The target was the PTS glucose transporter subunit IIABC from Eubacteriales, possibly a single domain of it: MFGLFKKTETLNASVSGKVIPITEVEDEVFSQKMMGDGYAIRPKDGVIYAPADGVVTQAFKTKHAVVFHTGGGIDLLIHVGLDTVELKGDGMTLHVSDGQKMKAGEPLITADFDYIKEQGKKTDVIVVLMNPDKINNFDVTYGEIAANEPVCKIKLK

The starting design was a 65-residue minibinder: MERERRVLVKLGRMLLRVPPIPGVYERAARVISPEEARQLPEGPDLSKEERERVARRLEEARRRR

Backbone model:
């Protein structure tokens, strides 16, 4: 009897807030999809969670981003704020390291968004799906969301 | 249409920080050429060797298209 092949994968919201189209992000690298298609969340609070089961493939030393490989084989860039690399790690705490296996809902980063705003930076949390060759399509639920609720349903190739 | 240099610098720095995922470099190759990557300004985050690495990955991505 043939087993079930994974044809869909669900990403949960990494942060509570308002889900917006990636094209509305005020940073051309993201809004013009130079790193890939995706979505963003304008955050209500500062804890950024793993959106699925998977592995942290890279935790940036400046603490503002991680690369995450999901159980369904999708490579995600999870990027906290805009131009926040310039903060050099200030206002952000990494909870993870390279190679760390994660369950959905485990914390990746805590961001002090009040501090980030005080430094003149936008706070959008961007999720980029970096390997489109694995993806038929994806659907994003826009609008207000609580962290760890389903936000993006991916149909895998 | 011509991209502002600041956008290309930002893209180059980000490409250096992520794993060399083929889909990322294939998409990026539509925005920045290997020659443009080699000519990005040098800095603590984007040395001559790092610029060359990004350029080679862009060349490889273009050959796979």
């Amino acid at each position: 009897m043939f087993g079930l092949f994974k044809k869909t994968e669900t990403l949960n919201a990494s942060v509570s807030g308002k889900v917006i189209p990636i094209t509305e992000v005020e940073d051309e690298v993201f809004s013009q999809k130079m790193m890939g298609d995706g979505y963003a969340i304008r955050p209500k609070d500062g804890v950024i969670y793993a959106p699925a089961d998977g592995v942290v493939t890279q935790a940036f030393k400046t603490k503002h981003a991680v690369v995450f490989h999901t159980g369904g084989g999708i490579d995600l860039l999870i990027h906290v704020g805009l131009d926040t690399v310039e903060l050099k790690g200030d206002g952000m705490t990494l909870h993870v390291s390279d190679g760390q296996k994660m369950k959905a809902g485990e914390p990746l980063i805590t961001a002090d968004f009040d501090y980030i705003k005080e430094q003149g930076k936008k706070t959008d949390v961007i999720v980029v799906l970096m390997n489109p060759d694995k993806i038929n399509n994806f659907d994003v639920t826009y609008g207000e969301i609580a962290a760890n609720e389903p936000v993006c349903k991916i149909k895998l190739k | 249409m011509e991209r502002e240099r600041r956008v290309l610098v930002k893209l180059g720095r980000m490409l250096l920080r992520v794993p060399p995922i083929p889909g990322v470099y294939e998409r990026a190759a539509r925005v920045i050429s290997p020659e443009e990557a080699r000519q990005l300004p040098e800095g603590p985050d984007l040395s001559k060797e790092e610029r060359e690495r990004v350029a080679r990955r862009l060349e490889e991505a273009r050959r796979r298209r």

The site combined a nonpolar patch on the target (V29, F30, M34, M35, F60, V67, M130) with an acidic rim (D27, E28, D75, D83). The binder's first helix laid V7, L11, M14 and L15 on the patch, while its R6 and K10 formed salt bridges at the rim. A loop supplied V18, P19 and I21, and the second helix added V24, R27 and V31. Every complex described here was modeled and every outcome predicted, not measured. Swaps always refer to binder residues.

The first variant, Q39Y, changed a glutamine in the third helix that had no steady contact with the target. It scored below the starting design, which remained the running best. Tyrosine made no lasting contact either, so the interface offered no explanation.

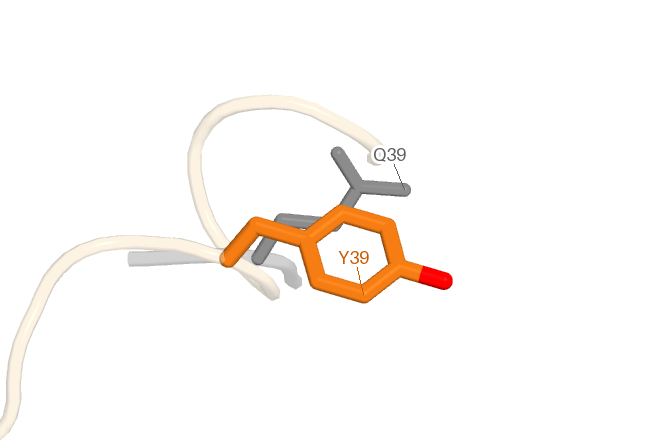
Q39Y, with no target residue near enough to draw; close-ups show the old side chain in gray, the new in orange and target residues in blue. Here and below, any dashes link polar atoms that lie close in one sampled model; the text follows the consensus of the predictions, so the two can differ.

R27Q replaced a second-helix arginine that lay against the target's M34 and G36. This variant scored above the starting design and became the running best. Glutamine still touched G36 and added a hydrogen bond to the backbone of the target's K33, suggesting that a neutral amide suited this loop. Elsewhere, binder R3 left the target's Q32 and M34 for a salt bridge with E28, binder E4 no longer sat near that like charge, and binder R17 reached the target's V85.

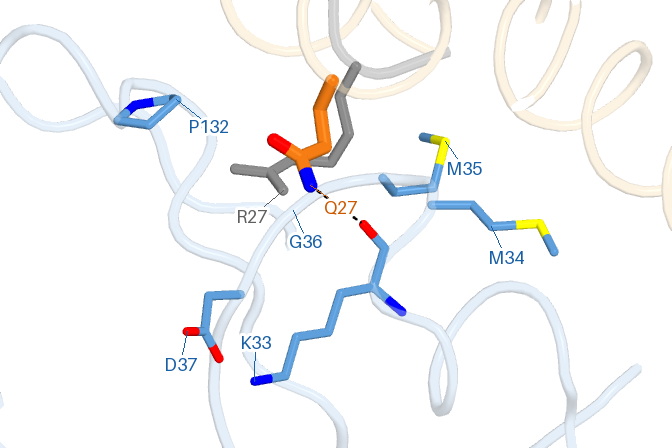
R27Q beside target residues K33 to D37 and P132.

V18A trimmed a loop valine that rested on the target's M35. The result was far below the running best. Alanine only grazed the target's Q58, F60 and M130, and binder Q27 lost touch with G36. A methyl group was probably too small to fill this nonpolar space.

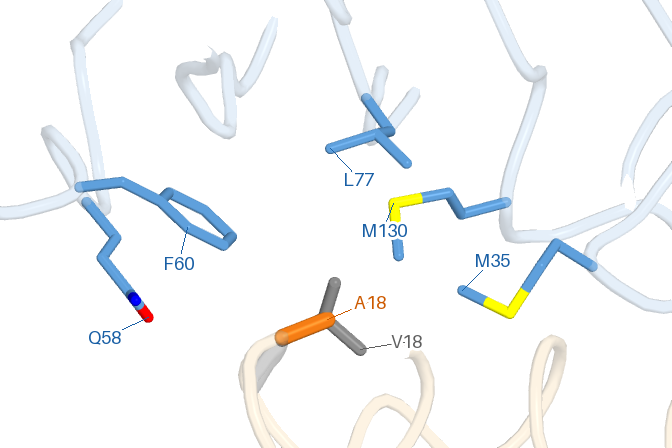
V18A among target residues M35, Q58, F60, L77 and M130.

R17M and I21R came together. At the end of the first helix, R17 had touched the target's F60 and V85 and made a backbone hydrogen bond to Q58, while I21 had covered the target's D75 and M130. The pair scored far below the running best, and the binder could not be placed with confidence. Either swap could have been responsible.

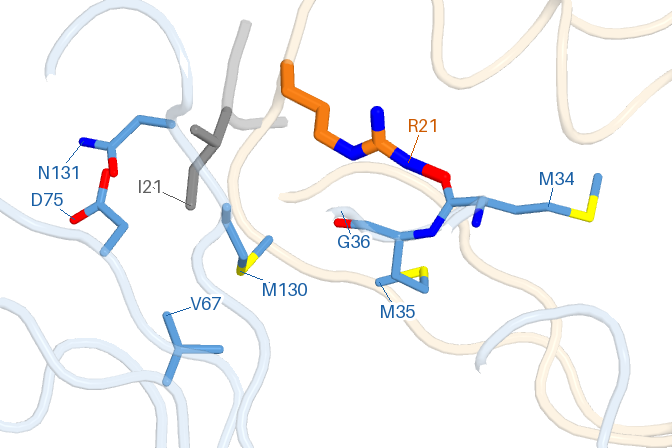
I21R with target residues including V67, D75 and M130.

R17L, on its own, put leucine where arginine had met the target's Q58, F60 and V85. It fell far below the running best and gave no reliable binding mode. Leucine might seem a natural partner for phenylalanine and valine, but arginine offers a long, flexible stem with a tip that can stay in water. This edge of the site may have needed that combination.

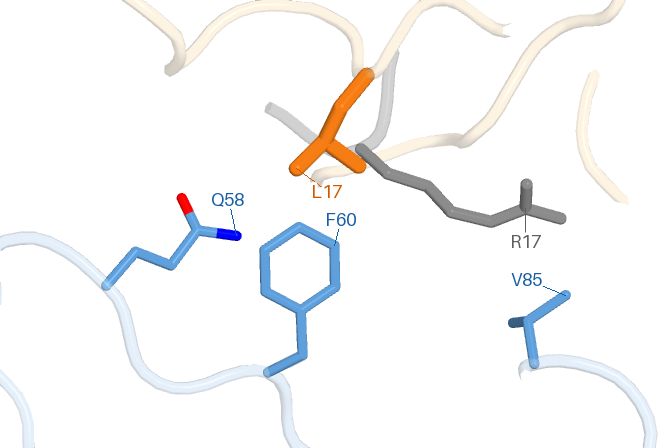
R17L, laid onto the earlier design's pose, with target Q58, F60 and V85.

K10R and L11A altered neighbors in the first helix. K10 had formed salt bridges with the target's D27 and D83 and leaned on V29, and L11 had nestled against V29, M34 and M35. This variant scored far below the running best, with its position on the target uncertain. Since arginine kept the charge, lost leucine packing was a plausible cause, though neither swap was tested alone.

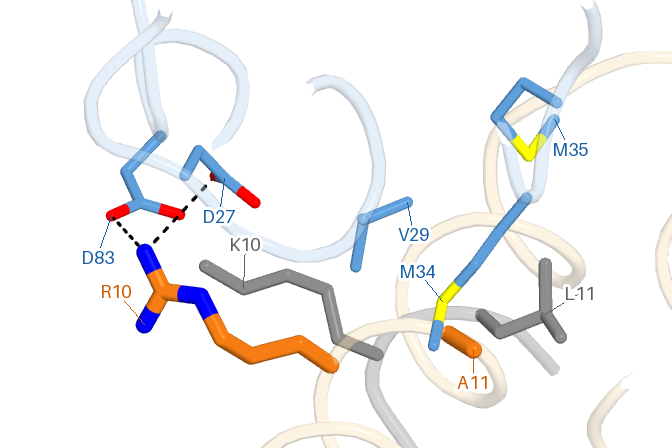
K10R and L11A with target D27, V29, M34, M35 and D83.

The next variant combined V7R, at a valine touching the target's E28 and M34, with K10H, at the lysine paired with D27 and D83. It too came in far below the running best, and no dependable complex emerged. Histidine is shorter than lysine and mostly neutral, so it may have failed to hold the aspartates. Arginine may also have fitted poorly beside the methionine.

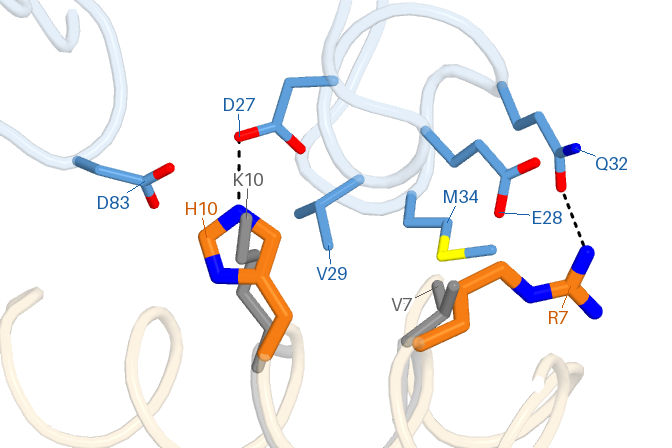
V7R and K10H with target residues including D27, E28, M34 and D83.

I21W enlarged the loop isoleucine that sat on the target's D75 and M130. The score was far below the running best. Tryptophan kept those partners and added T57 and V67, but binder R6 lost its salt bridge to the target's E28 and binder V24 came off M35. The bulky ring apparently gained local contact at the expense of the wider fit.

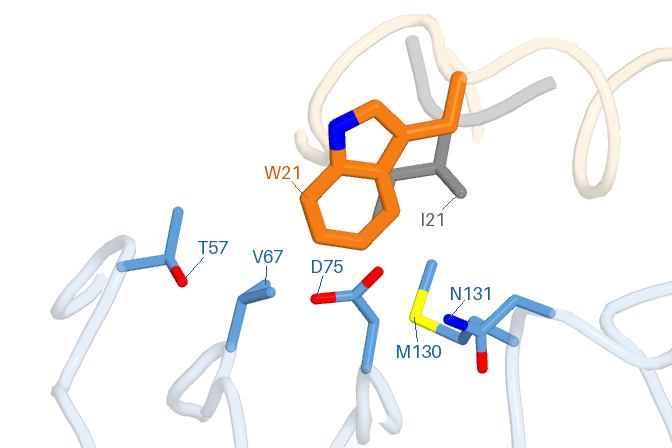
I21W with target T57, V67, D75, M130 and N131.

R17H was paired with G23L. The arginine had engaged the target's Q58, F60 and V85, whereas the second-helix glycine only skimmed M130 and P132. Together they scored far below the running best. Histidine retained just V85, leucine settled on D75 and M130, and the binder shifted. Its V18 and P19 now met the target's F60, but its L11 and L15 left M35, and its R3 traded the E28 salt bridge for contact with M34. Giving up central packing probably outweighed the gains.

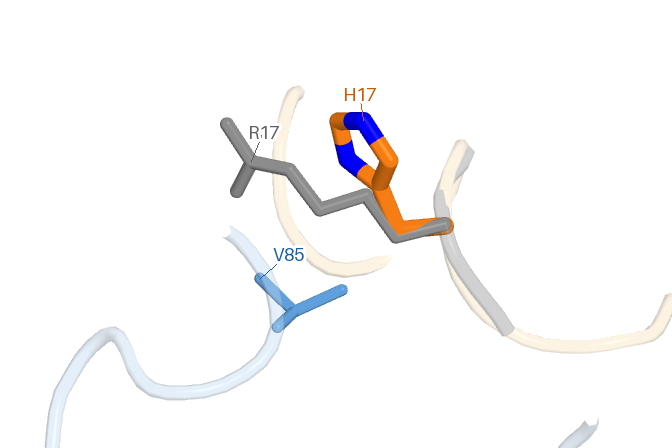
R17H beside target V85, with the old binder laid onto the new pose.

L11V and I21V each removed a carbon, from the leucine on the target's V29, M34 and M35 and from the isoleucine on D75 and M130. Conservative as they looked, the swaps scored far below the running best and left the docking unresolved. One or both positions may have needed the full reach of the original side chain.

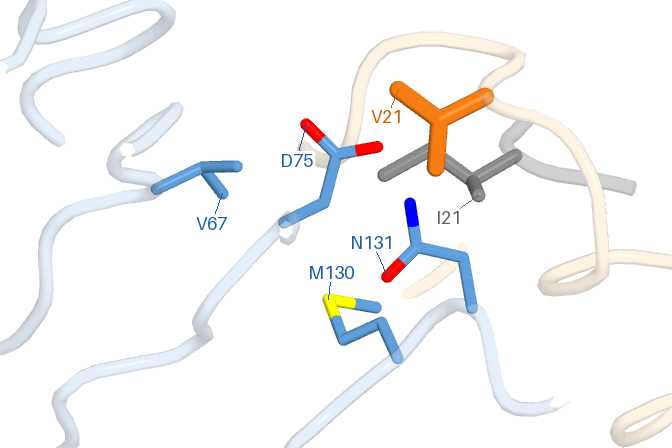
I21V with target V67, D75, M130 and N131.

V7Y and Q27N changed the valine against the target's E28 and M34, and the glutamine that bonded to the K33 backbone and touched G36. This variant landed below the running best. Tyrosine kept the valine's partners, while asparagine lost the glutamine's and touched M35 instead. The shorter amide probably could not reach the backbone, although tyrosine may have contributed to the drop.

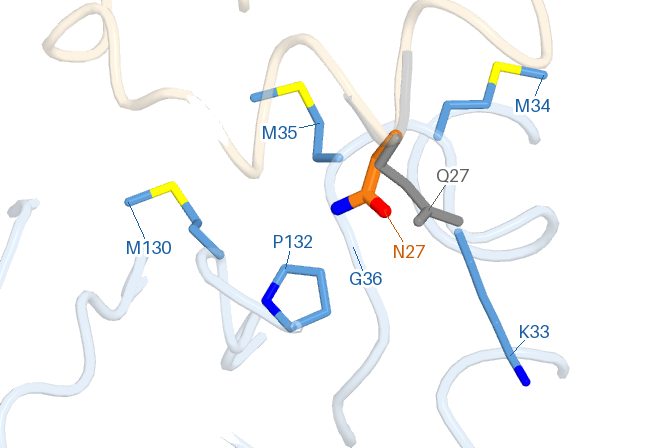
Q27N near target residues K33 to G36, M130 and P132.

R17N came with P19T, replacing the arginine at the target's Q58, F60 and V85 and the loop proline on V67. The pair scored below the running best. Asparagine kept the backbone bond to Q58 and the contact with F60, but not V85, and threonine left V67 to hydrogen-bond with Q58. Binder V18 moved from the target's M35 to M130, and binder R6 lost its salt bridge. The added polar bonding apparently did not repay these losses.

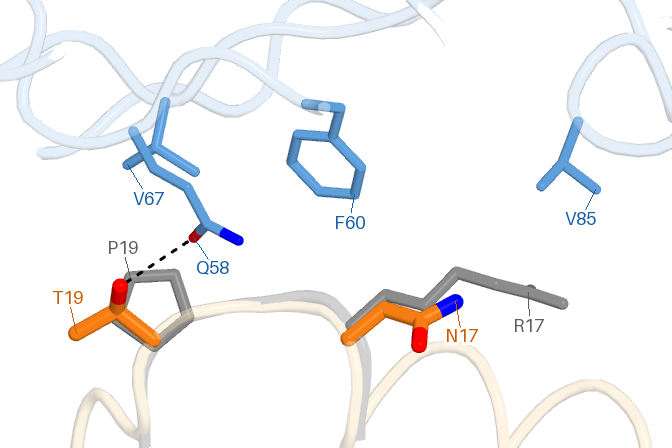
R17N and P19T with target Q58, F60, V67 and V85.

M14F put an aromatic ring in place of the first-helix methionine on the target's V29, F30 and M35. Alongside it, Q27R restored arginine where glutamine had met K33 and G36. The combination scored far below the running best, and the model found no convincing placement. Reversing the earlier gain probably hurt, and the rigid ring may have added to the cost.

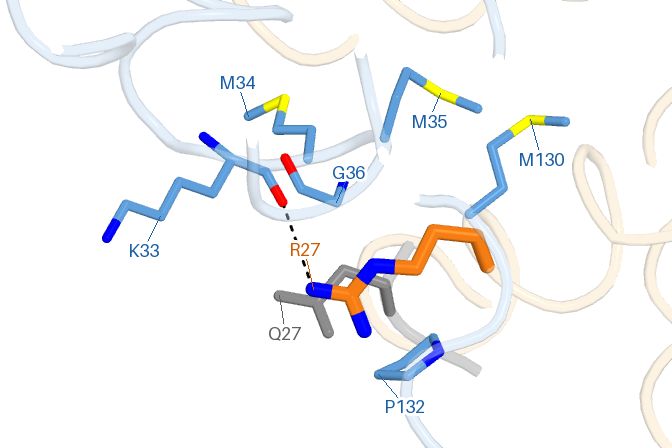
Q27R near target residues K33 to G36, M130 and P132.

K10E and L11H reversed the charge facing the target's D27 and D83 and put a polar ring where leucine had met V29, M34 and M35. Their score fell far below the running best, again without a trustworthy pose. Repulsion between carboxylates and poorer nonpolar packing were both plausible, and could not be separated.

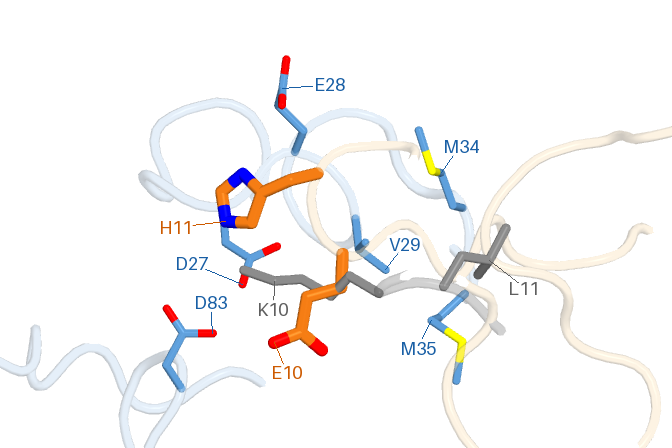
K10E and L11H, laid onto the earlier design's pose, with target residues including D27, V29, M35 and D83.

I21E introduced an acid where isoleucine had covered the target's D75 and M130. It scored far below the running best. Glutamate held no steady contact, and the binder also lost its R6 salt bridge and the bond from Q27 to the target's K33. Repulsion from D75 and lost packing on M130 probably both mattered.

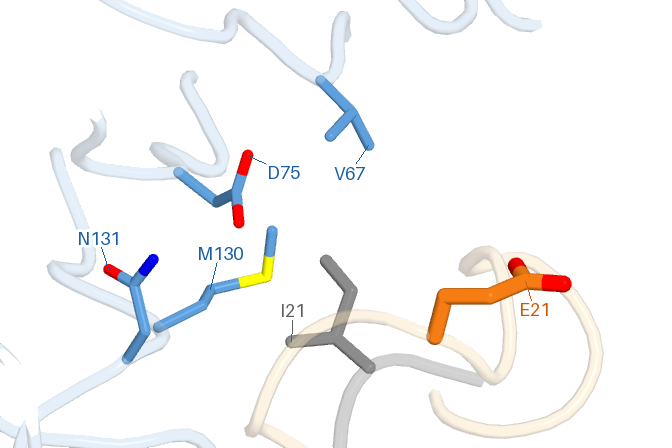
I21E with target V67, D75, M130 and N131.

A28Q lengthened a second-helix alanine that just brushed the target's M34. This variant ended far below the running best, with no well-defined binding mode. A faint contact did not imply spare room: the small side chain may have been what let the helix approach the target's loop.

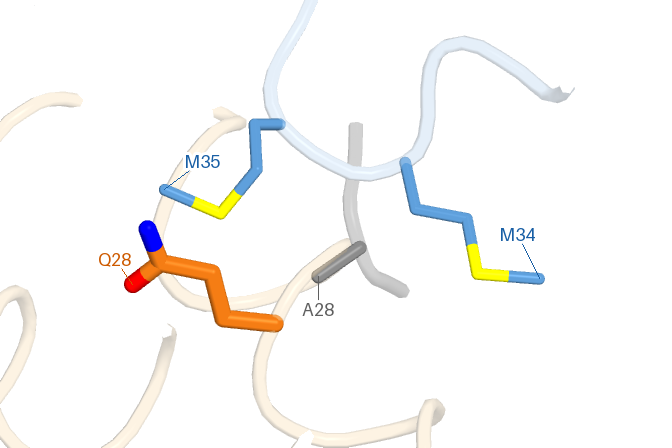
A28Q beside target M34 and M35.

E4R changed a first-helix glutamate with no steady target contact, and V31H changed a second-helix valine resting on the target's M34. The pair scored above the running best and took its place, carrying R27Q along. Histidine stayed on M34, and arginine found no steady partner. Binder V18 gained the target's M130, while binder R6 lost its salt bridge and Q27 its contact with G36. A positive charge may have suited the acidic rim at a distance, or the ring may have covered M34 better, but neither swap could be credited alone.

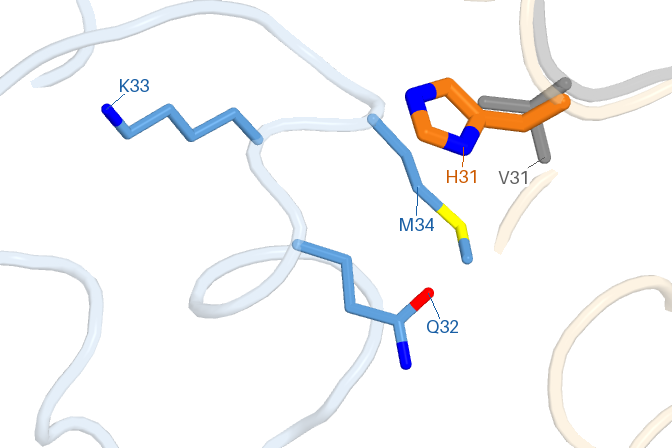
V31H with target Q32, K33 and M34.

M14F was then tried with H31F, replacing the methionine on the target's V29, F30 and M35 and the new histidine on M34. This variant scored below the new running best. F14 kept the methionine's partners and added H79, and F31 touched K33 as well as M34. However, binder L11 and L15 lost the target's M35, and binder V18 lost M130. One or both rings may have propped their neighbors away from the surface.

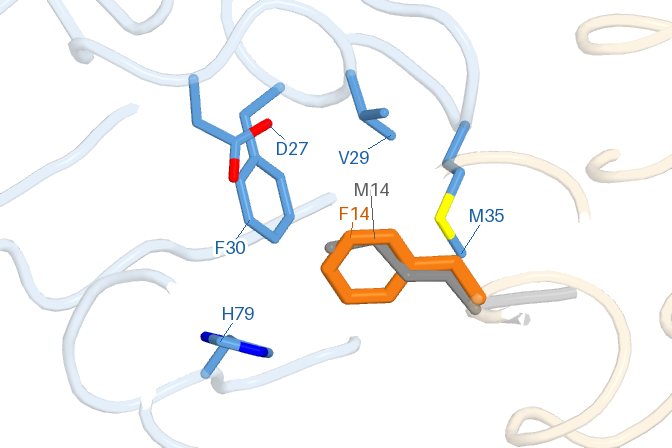
M14F with target D27, V29, F30, M35 and H79.

V7L and R17H altered the valine on the target's E28 and M34 and the arginine at Q58, F60 and V85. The score dropped far below the running best. Leucine added V29, which binder K10 ceased to touch, and histidine kept the Q58 backbone bond and F60 but missed V85. Since every variant lacking R17 had scored lower, histidine was a likely contributor, though leucine may also have crowded the lysine.

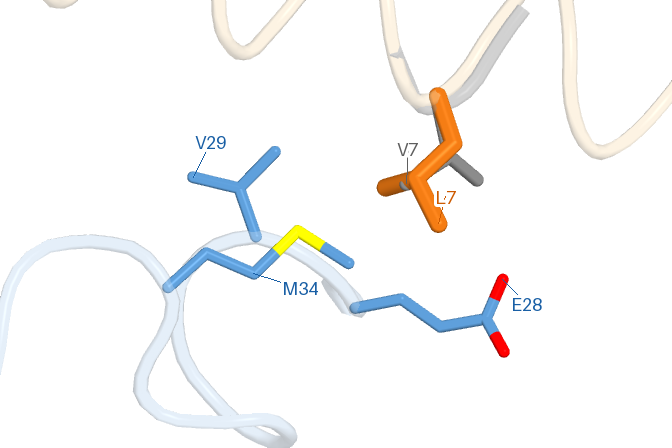
V7L with target E28, V29 and M34.

The best design overall carried E4R, R27Q and V31H, and scored far above the start: MERRRRVLVKLGRMLLRVPPIPGVYEQAARHISPEEARQLPEGPDLSKEERERVARRLEEARRRR

Its interface was predicted with confidence and included a backbone-to-backbone hydrogen bond between binder A28 and target M34.

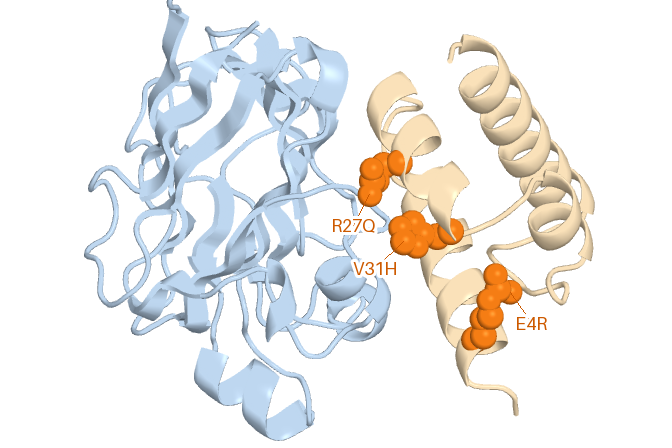
The final complex, with the target pale blue, the binder pale orange and side chains that differ from the start as orange spheres.

For this target, the predictions favored closely fitted, nonaromatic side chains over the nonpolar patch. Binder V7, L11, M14 and L15 covered the region around the target's V29, F30, M34 and M35, while binder V18, P19, I21 and V24 extended that cover toward V67 and M130. Swaps made singly supported valine at 18, isoleucine at 21 and a small residue at 28. Evidence at 7, 10, 11, 14 and 19 came only from paired swaps and was less decisive.

Around the patch, the predictions favored lysine at binder position 10 for the target's D27 and D83, a long arginine at 17 along F60 and V85, and glutamine at 27 to reach the K33 backbone. Arginine at 4 and histidine at 31 were favored as a pair. The changes to avoid, by the same predictions, were shrinking the central nonpolar residues, placing acids beside the target's aspartates, and adding bulk that gained contacts of its own while its neighbors came away from the target's M35.